# Tuning a nanobody against a PIN domain

The target is a PIN domain-containing protein. The site we are addressing combines helical surfaces with neighboring loops and presents both acidic and hydrophobic side chains. Our binder is a nanobody, with binding loops CDR1, CDR2 and CDR3. All structures and binding effects here are computed rather than measured, so they may be mistaken.

Target sequence: MAAYTTDAVSLLVYLVDALPQEADQVFAEAEAGETVIKTPSTAIAEVLYSVSRDKDIRGISLTGTPEDARQALVGNGPISVAPVGNAELAEYAQLLDEFSIHDGLIVASHRAQETDAILTTDGVISNAGYKTIWE

Starting nanobody: QVQLQESGGGLEQPGGSLRLSCATSGVTNSFSRMGWYRQAPGKQRELVATFNRKGNTRYADFVEGRFTISRDNAKNTVYLQMNGLRPEDTAVYYCHAERVNLSTFERNHYWGQGTQVTVSS

The predicted pose of the binder on its target:
Amino acid sequence: MAAYTTDAVSLLVYLVDALPQEADQVFAEAEAGETVIKTPSTAIAEVLYSVSRDKDIRGISLTGTPEDARQALVGNGPISVAPVGNAELAEYAQLLDEFSIHDGLIVASHRAQETDAILTTDGVISNAGYKTIWE
Amino acid sequence: QVQLQESGGGLEQPGGSLRLSCATSGVTNSFSRMGWYRQAPGKQRELVATFNRKGNTRYADFVEGRFTISRDNAKNTVYLQMNGLRPEDTAVYYCHAERVNLSTFERNHYWGQGTQVTVSS
């Protein structure tokens, strides 16, 4: 069963139903139980914070509550939350020369969880040689 | 309230064709996804074909190019053209729609009552 790592932006775009073709296919497969989508707990925290601030994503206002977002993603949704524990921090410690805090934690989760690709629009991650999906 | 009504099922011989229709009470381009699932007796319901709001399609592997999903937004109707029918395609076929409530992020799922497709020699 294929497994993917997501970042906070991908989750926000999913919440407002604005995913591009390839990312949408992966989320649809996860909703059907055919793939696994993992995200570090820090990315979920970023999503909940963004929702609390009513940020606009792709021109769409985030008018739901943080609890609504948590339920839609994790409680009743397709996302498995990955820990940010000792193994993830060990990977993260090796990435600080290359990545920002947010990107570094995503890549660290990808490595520690051994997922097959990263769902992200971030060119820094793809240019560093990681397999990414977006389109 | 969203309502989905399937039609077009029936009895067919192997190698034959059927066209399933799903009339909706909602505008088809307002759904995040629409599609068809099937359930044979004693089996779990399984995906057959879907499309998303942008028109991207996905088919289960067992379809092997034999079925085509399409929509007519003017008629608020989704179709499944089923060609090359096989006995193992015998099942109840359900129309499915998913809508995102942008105020709560809730994804609501709607199902029709199903239409029987039977393929036997």
């Amino acid at each position: 069963m294929a497994a993917y790592t997501t970042d906070a932006v991908s989750l926000l775009v999913y919440l407002v139903d604005a995913l591009p073709q390839e990312a949408d296919q992966v989320f649809a497969e996860a909703e059907a139980g055919e793939t696994v989508i993992k995200t570090p707990s820090t990315a979920i925290a970023e999503v909940l914070y963004s929702v609390s601030r009513d940020k606009d994503i792709r021109g769409i206002s985030l008018t739901g509550t943080p609890e609504d977002a948590r339920q839609a993603l994790v409680g009743n949704g397709p996302i498995s939350v990955a820990p940010v524990g000792n193994a993830e921090l060990a990977e993260y410690a090796q990435l600080l020369d290359e990545f920002s805090i947010h990107d570094g934690l995503i890549v660290a989760s990808h490595r520690a969880q051994e997922t097959d690709a990263i769902l992200t629009t971030d060119g820094v991650i793809s240019n560093a040689g990681y397999k990414t999906i977006w389109e | 309230q969203v309502q989905l009504q399937e039609s077009g099922g029936g009895l067919e011989q192997p190698g034959g064709s059927l066209r399933l229709s799903c009339a909706t009470s909602g505008v088809t381009n307002s759904f995040s996804r629409m599609g068809w699932y099937r359930q044979a007796p004693g089996k779990q319901r399984e995906l057959v074909a879907t499309f998303n709001r942008k028109g991207n399609t996905r088919y289960a592997d067992f379809v092997e190019g034999r079925f085509t999903i399409s929509r007519d937004n003017a008629k608020n109707t989704v179709y499944l053209q089923m060609n090359g029918l096989r006995p193992e395609d015998t099942a109840v076929y359900y129309c499915h729609a998913e809508r995102v409530n942008l105020s709560t992020f809730e994804r609501n799922h709607y199902w029709g009552q199903g239409t029987q497709v039977t393929v036997s020699s």

Numbering runs sequentially along each chain, not by an antibody scheme. Substitutions are always in the binder, and each mutant is built on and compared with the baseline, the best design so far.

## R33K

Does the R33K mutant gain or lose affinity?

Result: It is predicted to lose affinity. In CDR1, Arg33 forms salt bridges with target Asp24 and Glu31, hydrogen-bonds to the Asp24 backbone and rests against Ala28. Lysine yields no reliable complex. It keeps the charge, so arginine's reach and branched hydrogen-bonding tip probably matter.

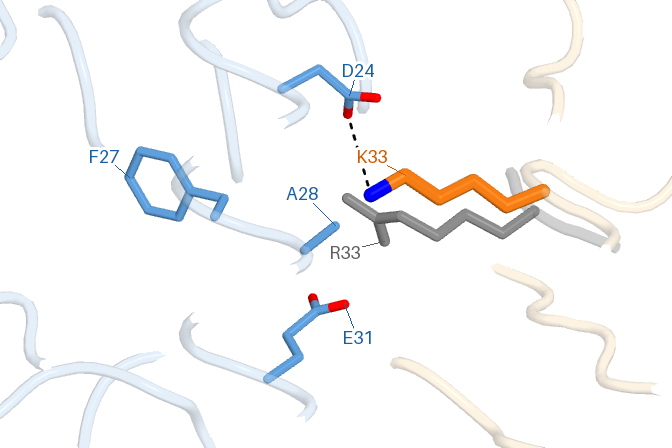
R33K beside target Asp24, Ala28 and Glu31, with the old side chain gray, the new one orange and target residues blue. Dashes in these pictures mark polar contacts in a single prediction; the text counts only contacts that most of the models share.

## R33L

What happens to binding with R33L?

Result: Binding probably deteriorates. Again, no dependable binding geometry emerges. Leucine offers a hydrophobic surface but cannot pair with the target's acids, which plausibly explains the loss.

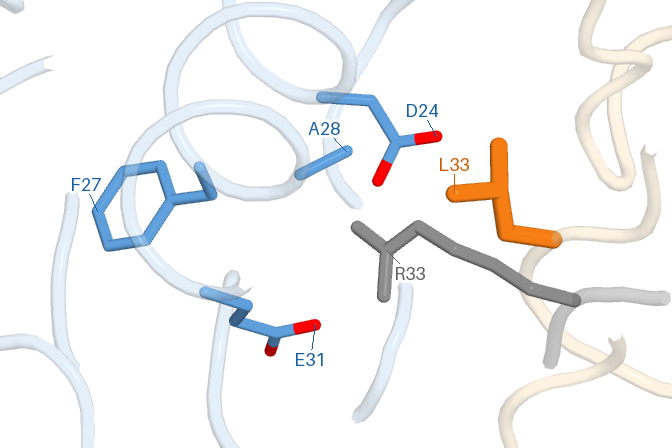
R33L with target Asp24, Phe27, Ala28 and Glu31.

## F105I

Is F105I affinity-enhancing or affinity-reducing?

Result: It is expected to be reducing. Phe105 of CDR3 nestles among target Leu15, Val51, Leu62, Gly64, Asp68 and Ala69. With isoleucine, the placement of the binder becomes uncertain. This largely hydrophobic pocket seems to need a broad ring that a smaller, branched side chain cannot replace.

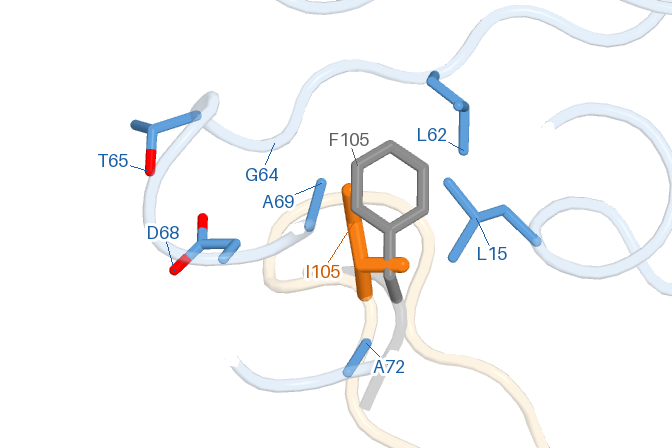
F105I with target Leu15, Leu62, Asp68 and Ala69.

## R58H and V100F

With R58H and V100F, does the binder become less sticky?

Result: No, it is predicted to become much stickier. In CDR2, Arg58 lies against target Gln25 and Glu29, forming a salt bridge with the latter; histidine hydrogen-bonds to both and still touches Gln25. In CDR3, Val100 reaches only target Asp17, whereas phenylalanine also covers Leu15 and Val16. Binder Leu102 gains contact with target Ile60, though Arg33 loses its bridge to Glu31.

Extra hydrophobic burial is an attractive explanation, but we cannot divide the credit. Both substitutions enter the baseline.

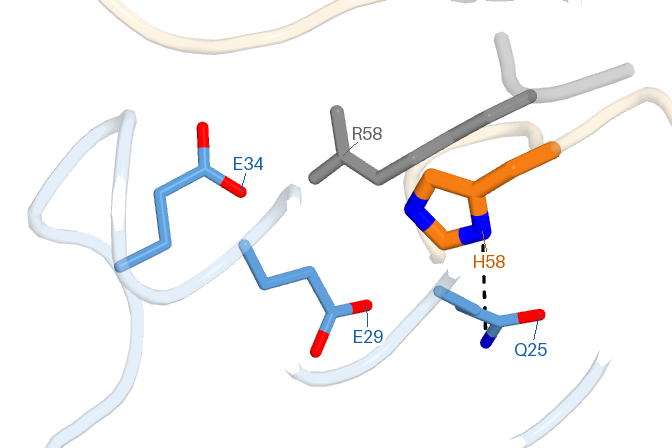
R58H with target Gln25, Glu29 and Glu34.

## R33M and H58G

Do R33M and H58G push affinity up or down?

Result: Far down, by prediction. No trustworthy complex is found. Methionine cannot keep Arg33's salt bridge to target Asp24, and glycine has no side chain to replace His58's hydrogen bonds. Either loss could contribute.

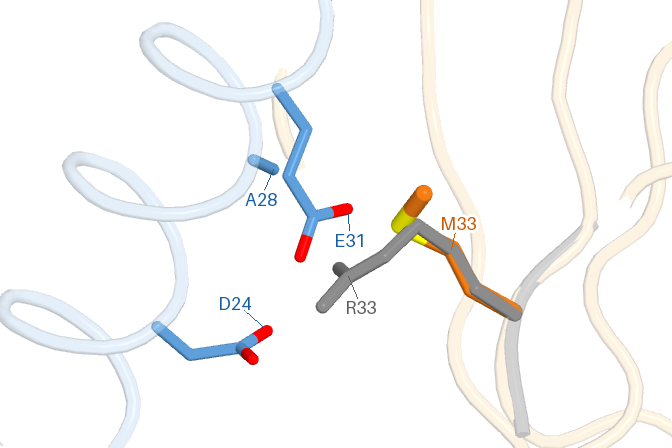
R33M, laid onto the earlier design's pose, with target Asp24, Ala28 and Glu31.

## R33H and F105Q

Would R33H with F105Q disrupt binding?

Result: Yes, modelled binding is severely disrupted. The mutant has no convincing fit. Histidine is shorter than arginine and mostly neutral, likely a poor partner for target Asp24, while glutamine brings a polar amide to Phe105's hydrophobic pocket.

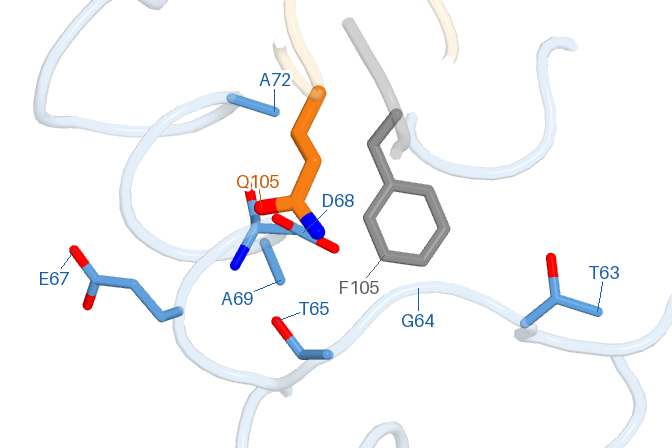
F105Q, laid onto the earlier design's pose, with target Gly64, Asp68 and Ala69.

## H58N and N101R

Does the mutant carrying H58N and N101R gain or lose affinity?

Result: It is predicted to lose a great deal. Its position on the target is unresolved. Asparagine may fail to reproduce His58's bonds to target Gln25 and Glu29. Asn101 has no stable target contact, but arginine there might disturb CDR3, so the cause remains open.

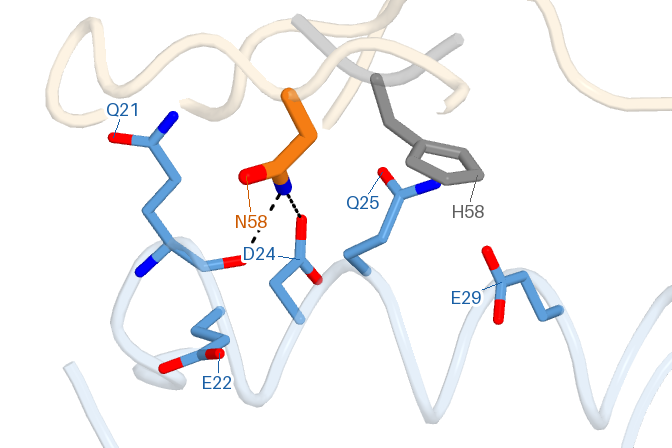
H58N with target Gln21, Gln25 and Glu29.

## S103E

What does S103E do to binding?

Result: Binding probably stays level. Ser103 in CDR3 only grazes target Thr63, Gly64 and Asp68, and glutamate does the same. A charge at this edge apparently neither helps nor hurts. The baseline keeps serine.

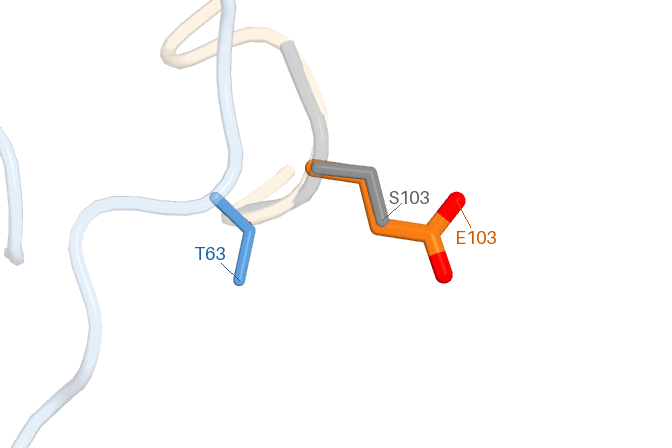
S103E with target Thr63.

## N56L

Should N56L enhance or reduce affinity?

Result: It is expected to do neither. Asn56 of CDR2 leans on target Gln21, and so does the similarly sized leucine. This contact seems indifferent to polarity, and the baseline is unchanged.

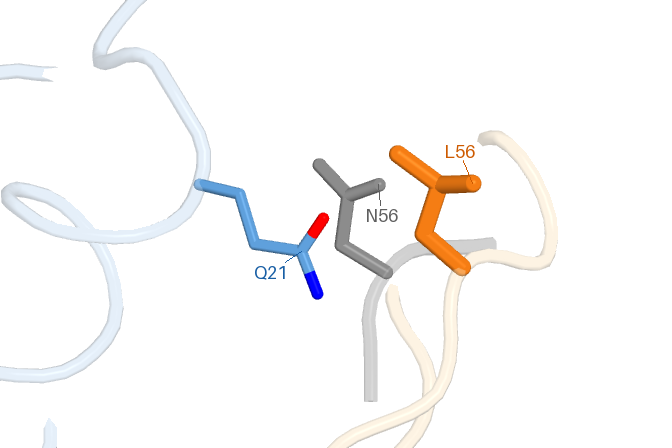
N56L with target Gln21.

## E98Q

Is the binder less sticky with E98Q?

Result: No, it is computed to be stickier. Glu98 in CDR3 holds a negative charge close to target Glu31. Glutamine keeps the shape, drops the charge and hydrogen-bonds to that same residue, apparently turning repulsion into attraction. E98Q joins the baseline.

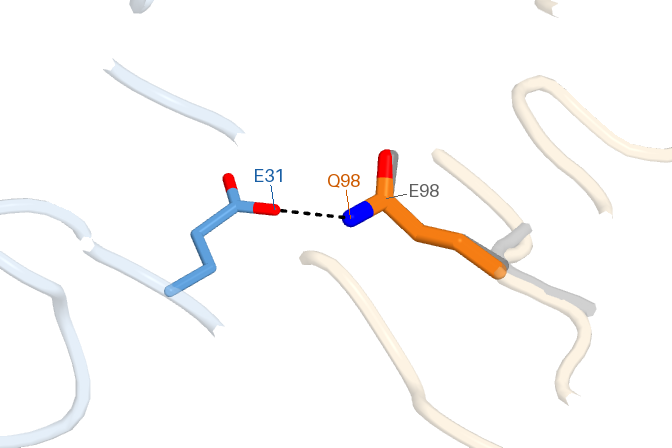
E98Q with target Glu31.

## F100L and R107I

Which way do F100L and R107I push affinity?

Result: Sharply down, the prediction says. No credible binding arrangement remains. In the baseline, Arg107 of CDR3 lies against target Tyr14, hydrogen-bonds to its side chain and backbone, and forms salt bridges with Asp17 and Glu31. Isoleucine cannot supply those polar links, and leucine may cover the target's Leu15 and Val16 less well than Phe100.

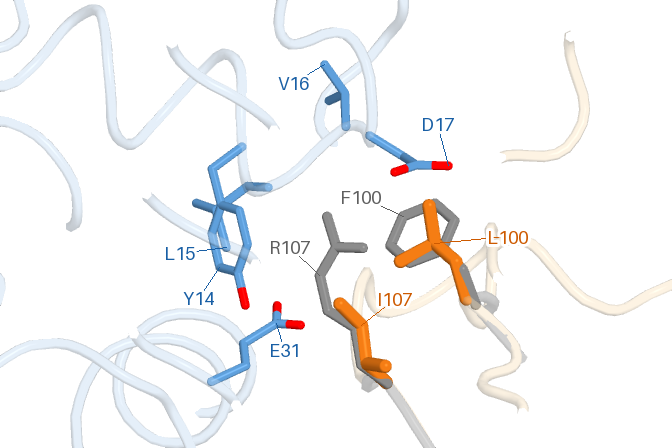
R107I and F100L, laid onto the earlier design's pose, with target Tyr14, Leu15, Val16, Asp17 and Glu31.

## S32N and R107Q

Would S32N with R107Q disrupt binding?

Result: Yes, a major disruption is predicted. The binder cannot be placed reliably. Ser32 in CDR1 only brushes target Asp17, so suspicion falls on replacing Arg107: glutamine can hydrogen-bond but cannot form salt bridges. Still, neither substitution is tested alone.

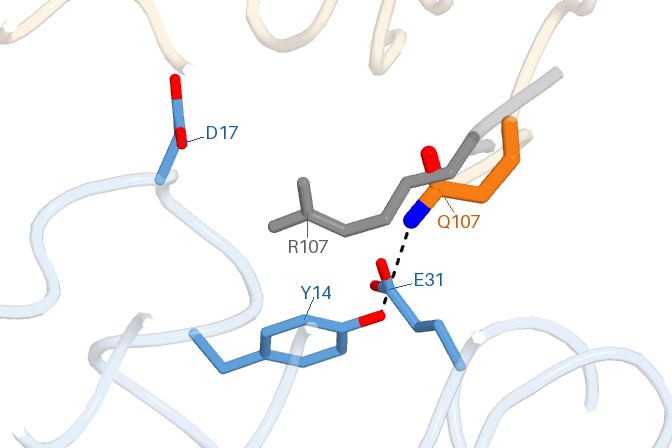
R107Q with target Tyr14, Asp17 and Glu31.

## N52R and L102M

Is affinity gained or lost with N52R and L102M?

Result: A large loss is predicted. In CDR2, Asn52 hydrogen-bonds to target Asp24; arginine forms salt bridges with Asp17 and Asp24 and bonds to the backbone of Asp17 and Leu19. Methionine preserves Leu102's packing against target Val16 and Ile60 and its backbone bond to Thr63.

Elsewhere, however, binder Arg33 leaves Ala28, Asn56 leaves Gln21, and His58 loses its bond to Glu29. Perhaps the bulky arginine gains its contacts by displacing its neighbors, though methionine may share the blame.

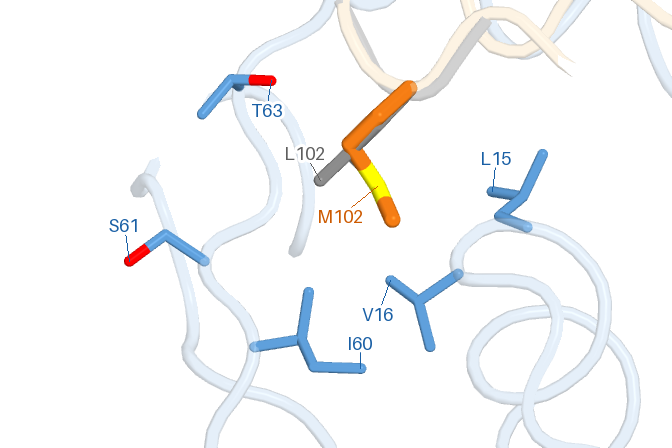
L102M with target Val16, Ile60 and Thr63.

## R99E and S103A

What happens to binding with R99E and S103A?

Result: Binding probably improves. Neither arginine nor glutamate at CDR3 position 99 holds a lasting target contact, and Ala103 skims the target as serine does. The gains lie elsewhere: binder Ser32 hydrogen-bonds to target Asp17, Arg53 bonds to that residue's backbone, and Arg33 recovers its bridge to Glu31. The loops may settle differently, but the substituted residues' own contacts do not explain the improvement. Both are carried forward.

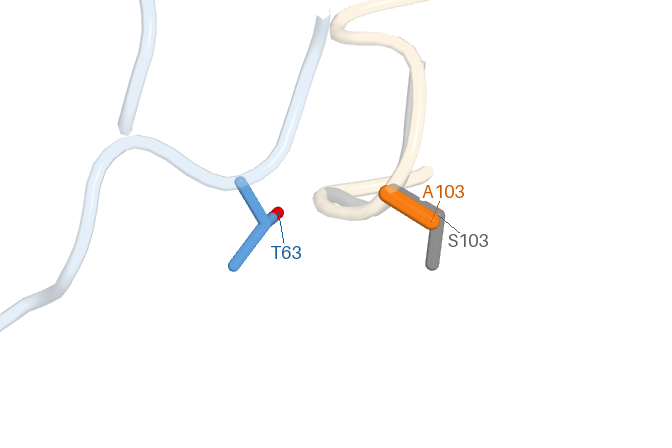
S103A with target Thr63.

## F100K and A103P

Are F100K and A103P affinity-enhancing or affinity-reducing?

Result: They are expected to be strongly reducing. Lysine gives up Phe100's packing on target Leu15, Val16 and Asp17 for a salt bridge with Glu31. Pro103 adds contact with target Ile60 and backbone bonding to Thr63 and Gly64, but the links just gained by binder Ser32, Arg33 and Arg53 disappear. The new contacts seem a poor exchange for the aromatic ring.

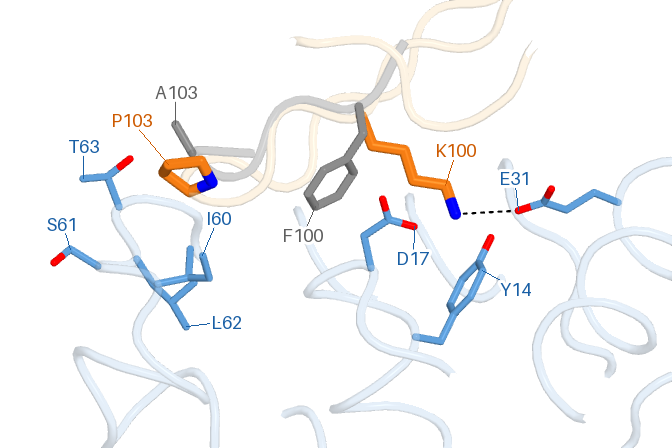
F100K and A103P with target Asp17, Glu31, Ile60 and Thr63.

## F100A and T104S

Do F100A and T104S leave the binder less sticky?

Result: Yes, much less sticky in the model. Ala100 keeps no steady hold on the target, while position 104 stays marginal near target Asp68. Binder Leu102 now touches Asp17, and Ala103 makes backbone bonds to Thr63 and Gly64. However, Ser32 and Arg53 lose their hydrogen bonds to Asp17, and Gln98 loses its bond to Glu31. Removing the ring is the likelier cause, though it is not isolated.

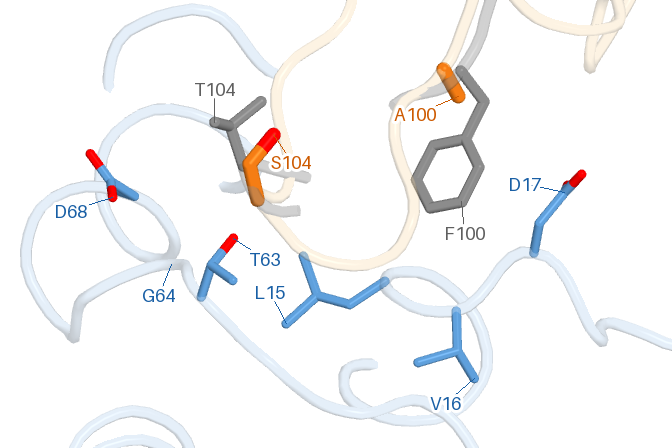
F100A and T104S with target Leu15, Val16, Asp17 and Asp68.

## What this target wants

The best design carries R58H, E98Q, R99E, V100F and S103A. It is predicted to bind far better than the starting nanobody, with a confidently modelled interface.

Final sequence: QVQLQESGGGLEQPGGSLRLSCATSGVTNSFSRMGWYRQAPGKQRELVATFNRKGNTHYADFVEGRFTISRDNAKNTVYLQMNGLRPEDTAVYYCHAQEFNLATFERNHYWGQGTQVTVSS

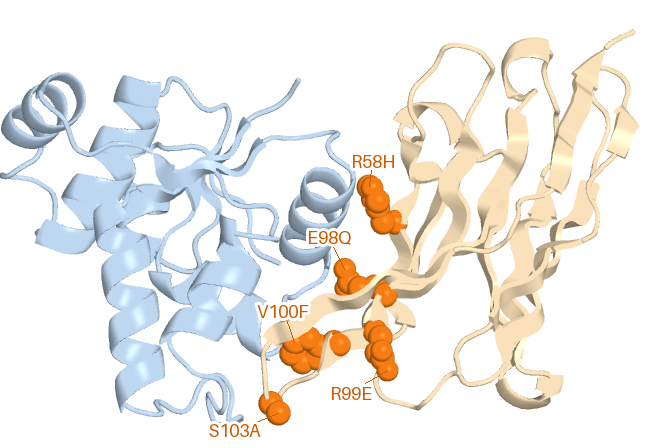
The final complex, with the target pale blue, the binder pale orange and side chains that differ from the start as orange spheres.

The predictions favor two kinds of anchor. The first is arginine facing acids: binder Arg33 against target Asp24 and Glu31, and Arg107 against Tyr14 and Asp17, supported by Arg53. At position 33, even lysine falls short. The second is hydrophobic bulk in CDR3: Phe105 in the pocket lined by target Leu15, Val51 and Leu62, Phe100 over Leu15 and Val16, and Leu102 against Val16 and Ile60.

Around these anchors, the favored design uses hydrogen-bonding residues, with Asn52 facing target Asp24, His58 facing Glu29 and Gln98 facing Glu31. Binder positions 56 and 103 tolerate some variation. The evidence for positions 52, 58, 100, 102 and 107 comes only from paired substitutions, so it is less certain.

The predictions argue against shrinking the aromatic anchors, replacing Arg33 or Arg107, placing an acid beside target Glu31, or adding a salt bridge at the expense of existing packing.